User: The target is a DUF1902 domain-containing protein from Burkholderiales: MYRVGFPGWKLAAKLGVPVRLRVYIAQDLESNVYVAQSPDLEGLVLEGQTLEEIKNEALSCSKILLEIALNKSAPETQTDFIWHTVQQASA
The starting binder is this nanobody: QVQLQESGGGLVQAGGSLRLSCAASGSISSIRIDGWYRQAPGKEREFVAAITSGGGTIYADSVKGRFTISRDNAKNTVYLQMNSLKPEDTAVYYCAVYGHDGTIEKYWGQGTQVTVSS

Computed backbone of the complex, before any changes:
């Protein structure tokens, strides 16, 4: 599988090579919501109320964002969920 | 189930600005990504901008730095602020909403004409 964001990833994906991306999930302690973001796919910034919701949203939205980036249907895609602890400063 | 109504298009001189609006109604709790597309005469529809549930934005390279997408959740309205307009921005602008009520569905508005004169 080719990693989204590596040099040439769009060409590989347009040729049908399966791709993979990382999605980091954290819980915002101040607002008590889940936040998802990807270092690999531009624009993937999501919020959800439950872990199940944010995972499902990430799967759907990554497909949509990949189709936008590629201007065609995305190839087979693997999403690697990574639990990332984020310490927020008190405001 | 989702109805989209675009507004704010019109005729403007090069270098000018316009703000497009897209009001969404219907079963909108499933809306996760809002976007703008455009189609010029004789060309295929092209992506312009999108905004996600968490406020992530992406732009086509041709509009980066000139266009800004935003959303007002209280009004269920998405905006496209278009600055430094060029004649090549002339097109019908369509708003699009991607929902996921168990399936991914794309909804389109009827479009609004933007014409940029030189």
Where do they meet?

Advisor: The site spans the target's helical stretch from Asn56 to Ile68, a strand at Val45 to Glu47, and a loop at Glu42 and Gly43. Numbering is sequential along each chain, rather than by an antibody scheme. All structures and outcomes here are computed predictions, untested by experiment.

User: With the starting design as the reference, what does I33L/Y98K do to the binder?

Advisor: Ile33 in CDR1 rests against target Cys61, Ile64 and Leu65, and Tyr98 in CDR3 also meets Ile64. The variant ranks far lower and cannot be placed reliably. Lysine probably suits this hydrophobic patch poorly, though the leucine may contribute.

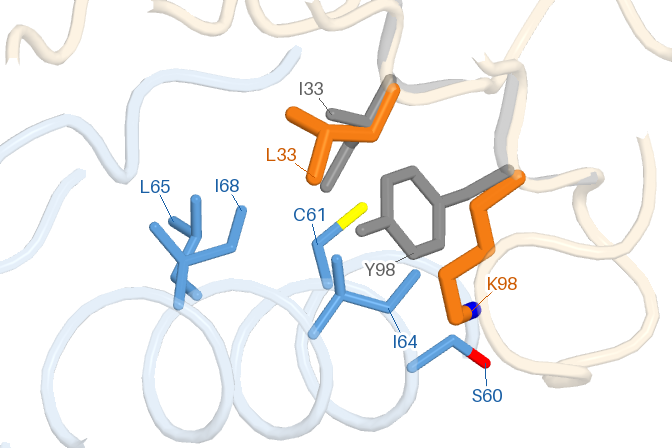
I33L/Y98K is overlaid on the earlier pose near target Cys61, Ile64 and Leu65, with old side chains gray, new ones orange and target residues blue. In every panel, a dashed line is a polar contact in that particular model; the text follows the consensus of the predictions, so the two can differ.

User: What about T57A/I58E?

Advisor: In CDR2, Thr57 grazes target Gly43, while Ile58 lies against target Glu42 and Ile68. Predicted binding is reduced, and the pose is uncertain. A glutamate beside the target's Glu42 could be repelled, but the two changes are not separated.

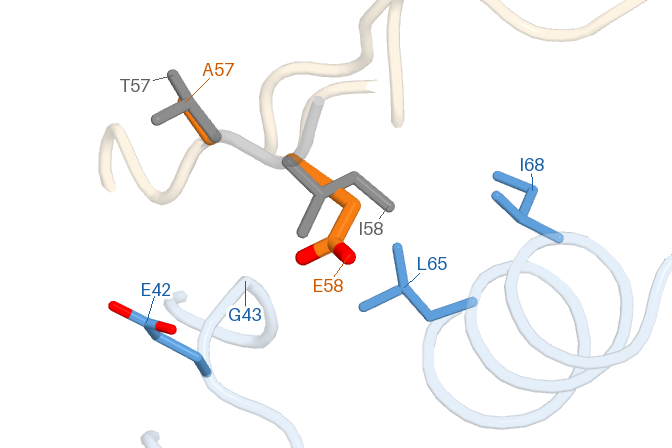
T57A/I58E is shown near target Glu42, Gly43 and Ile68.

User: And I58L/Y98W?

Advisor: Ile58 touches target Glu42 and Ile68, and Tyr98 touches target Ile64. This pair ranks higher and becomes the reference. Leu58 keeps only the Glu42 contact, while Trp98 reaches both Ile64 and Ile68. The larger ring plausibly covers more of the helix's nonpolar face, although either change could be responsible.

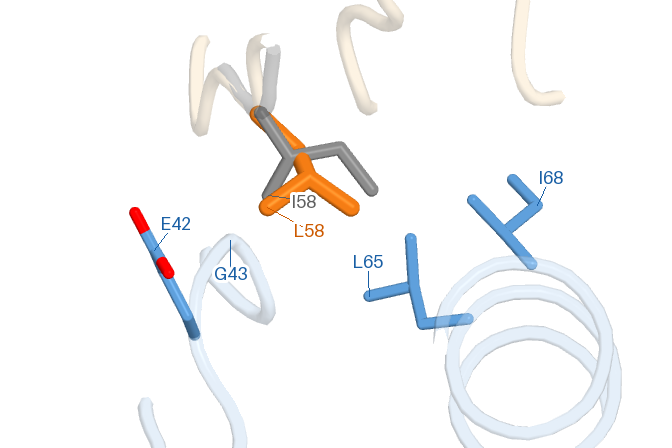
I58L is shown near target Glu42, Leu65 and Ile68.

User: How does S53G/G56Y fare?

Advisor: Ser53 in CDR2 hydrogen-bonds to target Glu57 and the backbone of Glu47. The binder's Gly56 just brushes target Gly43 and Val45. The variant comes out far behind in the prediction, with no dependable pose. Glycine removes the serine's hydroxyl, and tyrosine may crowd the loop.

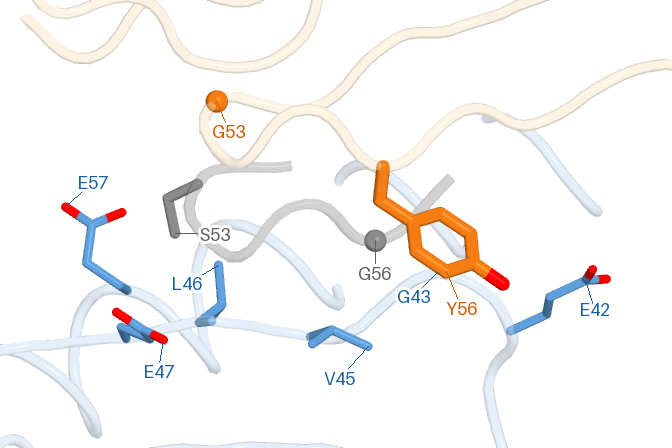
S53G/G56Y is shown near target Gly43, Val45, Glu47 and Glu57.

User: What happens with I33V/H100D?

Advisor: Ile33 contacts target Cys61, Ile64 and Leu65. His100 in CDR3 bonds to target Ser60 in the starting design, but has no consistent partner in the reference. The changes are expected to help, and both carry forward. Asp100 hydrogen-bonds to Ser60, Val33 touches only Ile64, and the binder's Ile31 loses contact with target Glu57. The new bond may outweigh the lost packing, but neither change is tested alone.

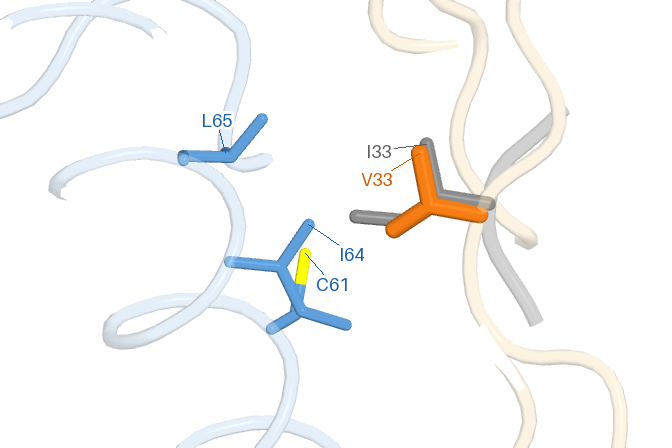
I33V is shown beside target Cys61, Ile64 and Leu65.

User: What does G54S/G56L do?

Advisor: Both CDR2 glycines skim the target, Gly54 along Val45 to Glu47 and Gly56 at Gly43 and Val45. Predicted binding is sharply reduced, and no reliable pose emerges. Glycine permits backbone angles that other residues resist, and this loop may need them.

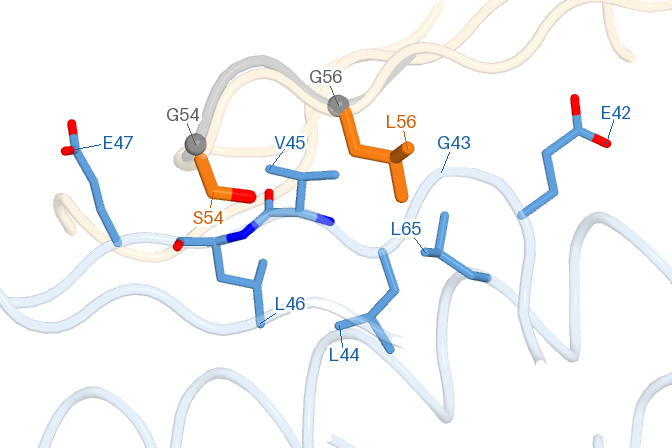
G54S/G56L is overlaid on the earlier pose beside target Gly43 to Glu47.

User: And G56N/L58F?

Advisor: Gly56 lies lightly against target Gly43 and Val45, and Leu58 against target Glu42. The result ranks much lower, with the binder docked differently. Asn56 now meets target Leu46 and Cys61 and hydrogen-bonds to Glu57, while Phe58 sits on target Cys61, Ile64 and Leu65. These contacts belong to another pose and apparently do not make up for leaving the original one.

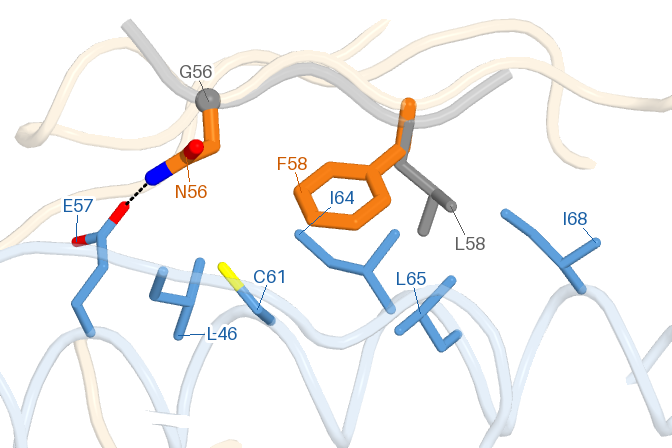
G56N/L58F is shown near target Leu46, Glu57, Cys61 and Ile64, with the old binder overlaid on the new pose.

User: What comes of T52R/G56P?

Advisor: Thr52 in CDR2 hydrogen-bonds to the backbone of target Val45, which Gly56 also brushes. This variant is predicted to bind far more weakly and has no trustworthy pose. Arginine is probably too long to reproduce that close bond, and proline may distort the loop.

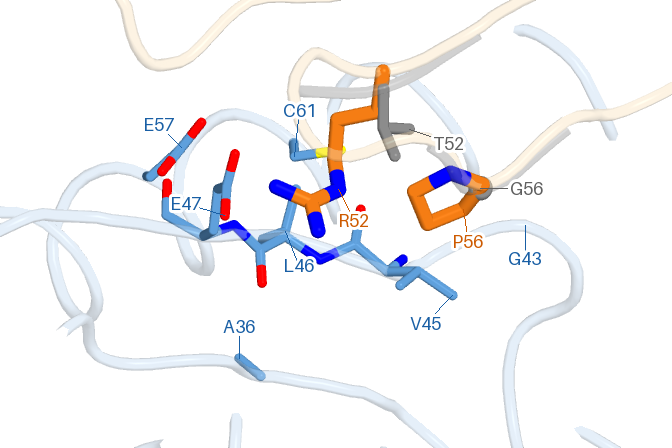
T52R/G56P is overlaid on the earlier pose near target Gly43, Val45 and Leu46.

User: How about W98Y/I104L?

Advisor: In CDR3, Trp98 covers target Ile64 and Ile68, and Ile104 meets target Ser60, Lys63 and Ile64. The pair comes out well behind in the prediction. Tyr98 reaches only Ile64, Leu104 moves to target Glu67, and the binder's Asp100 loses its bond to Ser60. CDR3 seems to depend on the shape of one or both original side chains.

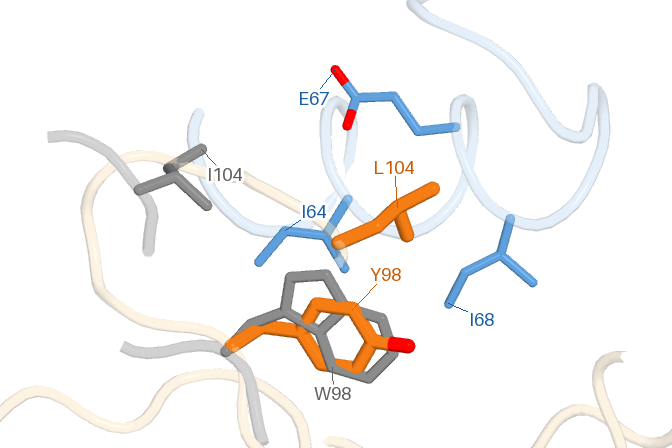
W98Y/I104L is shown near target Ile64, Glu67 and Ile68, with the old binder overlaid on the new pose.

User: What about G56V/T57N?

Advisor: Gly56 and Thr57 both graze target Gly43, and Gly56 also grazes Val45. The changes are expected to hurt considerably. Val56 presses on both target residues, Asn57 finds no lasting partner, and the binder's Arg45 gains a backbone hydrogen bond with target Asn71. However, Thr52 loses its bond to the target strand, perhaps because the valine nudges CDR2 away.

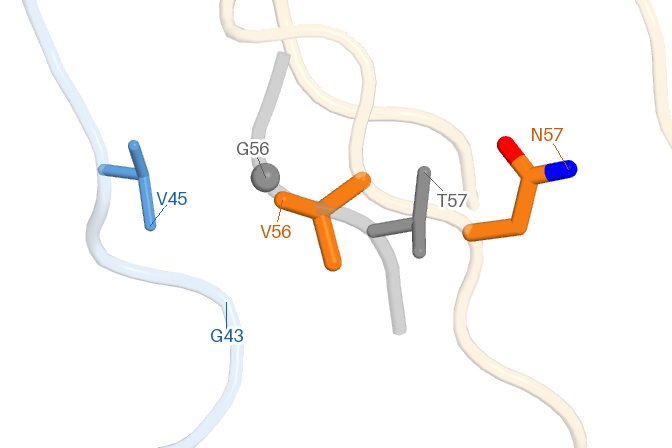
G56V/T57N is shown beside target Gly43 and Val45.

User: And D34M/S53R?

Advisor: Asp34 in CDR1 has no regular target contact, and Ser53 by now only skims target Leu46 and Glu57. Predicted binding is improved, making this the new reference. Arg53 forms a salt bridge with Glu57, a likely source of the gain. Met34 has no regular contact either, though an indirect effect from removing the acid remains possible.

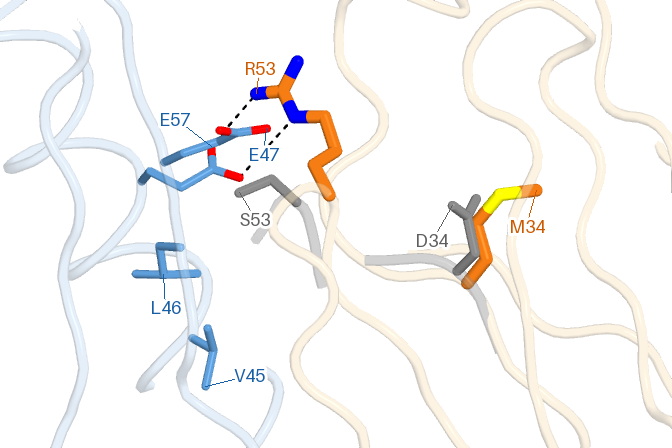
D34M/S53R is shown with target Leu46, Glu47 and Glu57.

User: What does R32N/L58R do?

Advisor: Arg32 in CDR1 forms a salt bridge with target Glu57 and lies along Ser60 and Ile64. Leu58 rests on target Glu42. The variant ranks far lower, and its pose shifts. Asn32 touches only target Cys61. Arg58 gains a salt bridge with Glu42 and a hydrogen bond to its backbone, but approaches the target's positive Lys10. That repulsion and the lost Glu57 bridge may both count.

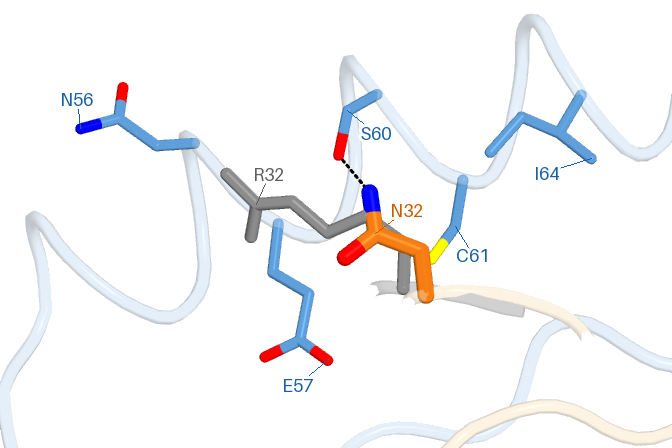
R32N is shown near target Glu57, Ser60, Cys61 and Ile64.

User: How does V33Y/T57D fare?

Advisor: Val33 touches target Ile64, and Thr57 brushes target Glu42 and Gly43. Predicted binding is greatly reduced. Tyr33 spreads over target Cys61, Ile64 and Leu65, Asp57 stays peripheral, and Asp100 loses its bond to target Ser60. The ring may displace CDR3, or the aspartate may sit badly near Glu42.

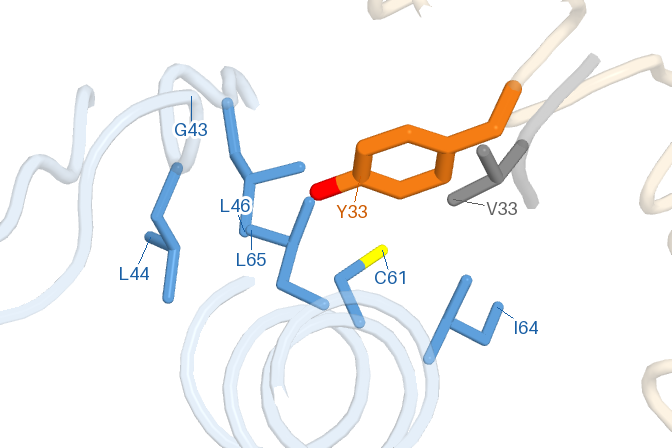
V33Y is shown beside target Cys61, Ile64 and Leu65.

User: What happens with R32H/G56F?

Advisor: Arg32 pairs with target Glu57 and contacts Ser60 and Ile64, while Gly56 skims target Gly43 and Val45. The design falls far behind in the prediction, without a credible pose. Histidine is shorter and mostly neutral, so it probably cannot replace the salt bridge, and phenylalanine may not fit the loop.

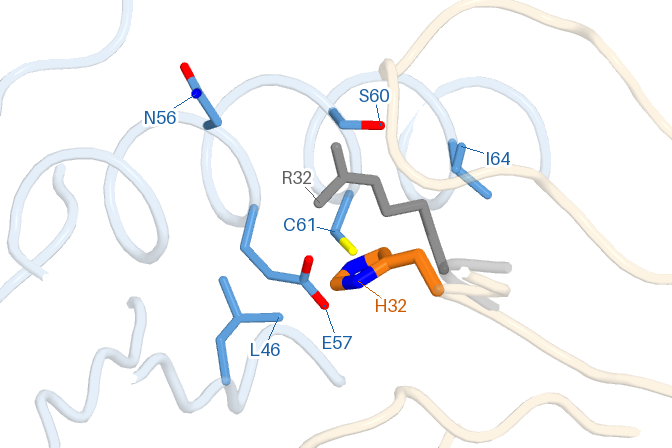
R32H is overlaid on the earlier pose near target Glu57, Ser60 and Ile64.

User: And G54P/T57R?

Advisor: Gly54 lightly touches target Val45 to Glu47, and Thr57 target Glu42 and Gly43. This variant ranks lower. Pro54 sits more firmly against all three strand residues, while Arg57 merely grazes Gly43. The contacts do not explain the drop.

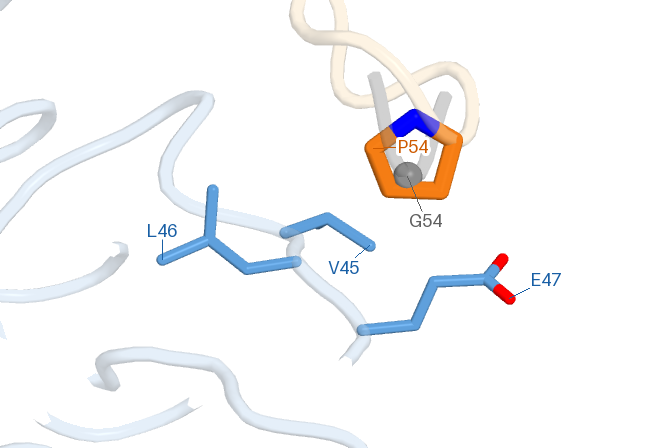
G54P is shown against target Val45, Leu46 and Glu47.

User: What about R32N/L58Y?

Advisor: Arg32 bridges to target Glu57 and lies along Ser60 and Ile64, and Leu58 meets target Glu42. The pair is predicted to bind much more weakly. Asn32 hydrogen-bonds to Ser60, while Tyr58 hydrogen-bonds to target Lys10 and contacts Glu42, Ile68 and Ala69. The binder's Thr52 loses contact with target Leu46. Every variant replacing Arg32 ranks far lower, suggesting that its salt bridge matters, although each carries a second change.

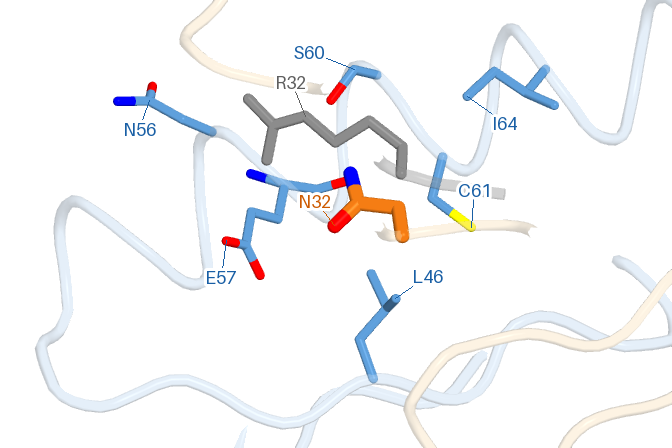
R32N is shown near target Glu57, Ser60 and Ile64.

User: Which design ranks highest overall?

Advisor: The one carrying I33V/D34M/S53R/I58L/Y98W/H100D ranks far above the start and has a confidently predicted interface. Its sequence is: QVQLQESGGGLVQAGGSLRLSCAASGSISSIRVMGWYRQAPGKEREFVAAITRGGGTLYADSVKGRFTISRDNAKNTVYLQMNSLKPEDTAVYYCAVWGDDGTIEKYWGQGTQVTVSS

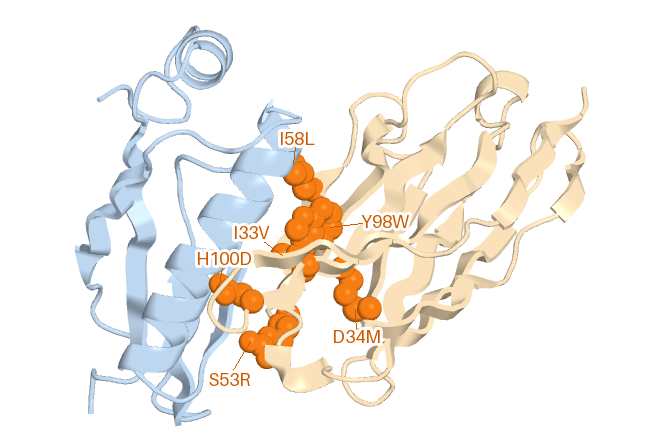
The whole complex shows the target in pale blue and the binder in pale orange, with side chains that differ from the start as orange spheres.

User: So what does this target want from a binder?

Advisor: The predictions favor hydrophobic cover for the target's Ile64 and Ile68, supplied by the binder's large Trp98, compact Val33, branched Ile104 and framework Phe47. They favor positive partners for the target's acids, with Arg32 and Arg53 at Glu57 and framework Lys64 at Glu42, which the binder's Leu58 also touches. Short polar side chains complete the interface, Thr52 bonding to the backbone of target Val45 and Asp100 to target Ser60.

They disfavor replacing the binder's Gly56, since every variant doing so ranks far lower, and to a less tested degree Gly54. Losing Arg32, putting lysine at 98 or tyrosine at 33, and placing charged or aromatic residues at 58 also look unfavorable. Because the changes all come in pairs, these single-position preferences are inferences. Extra contacts are not expected to help when they cost the pose, the Glu57 salt bridge or the hydrogen bonds to Val45 and Ser60.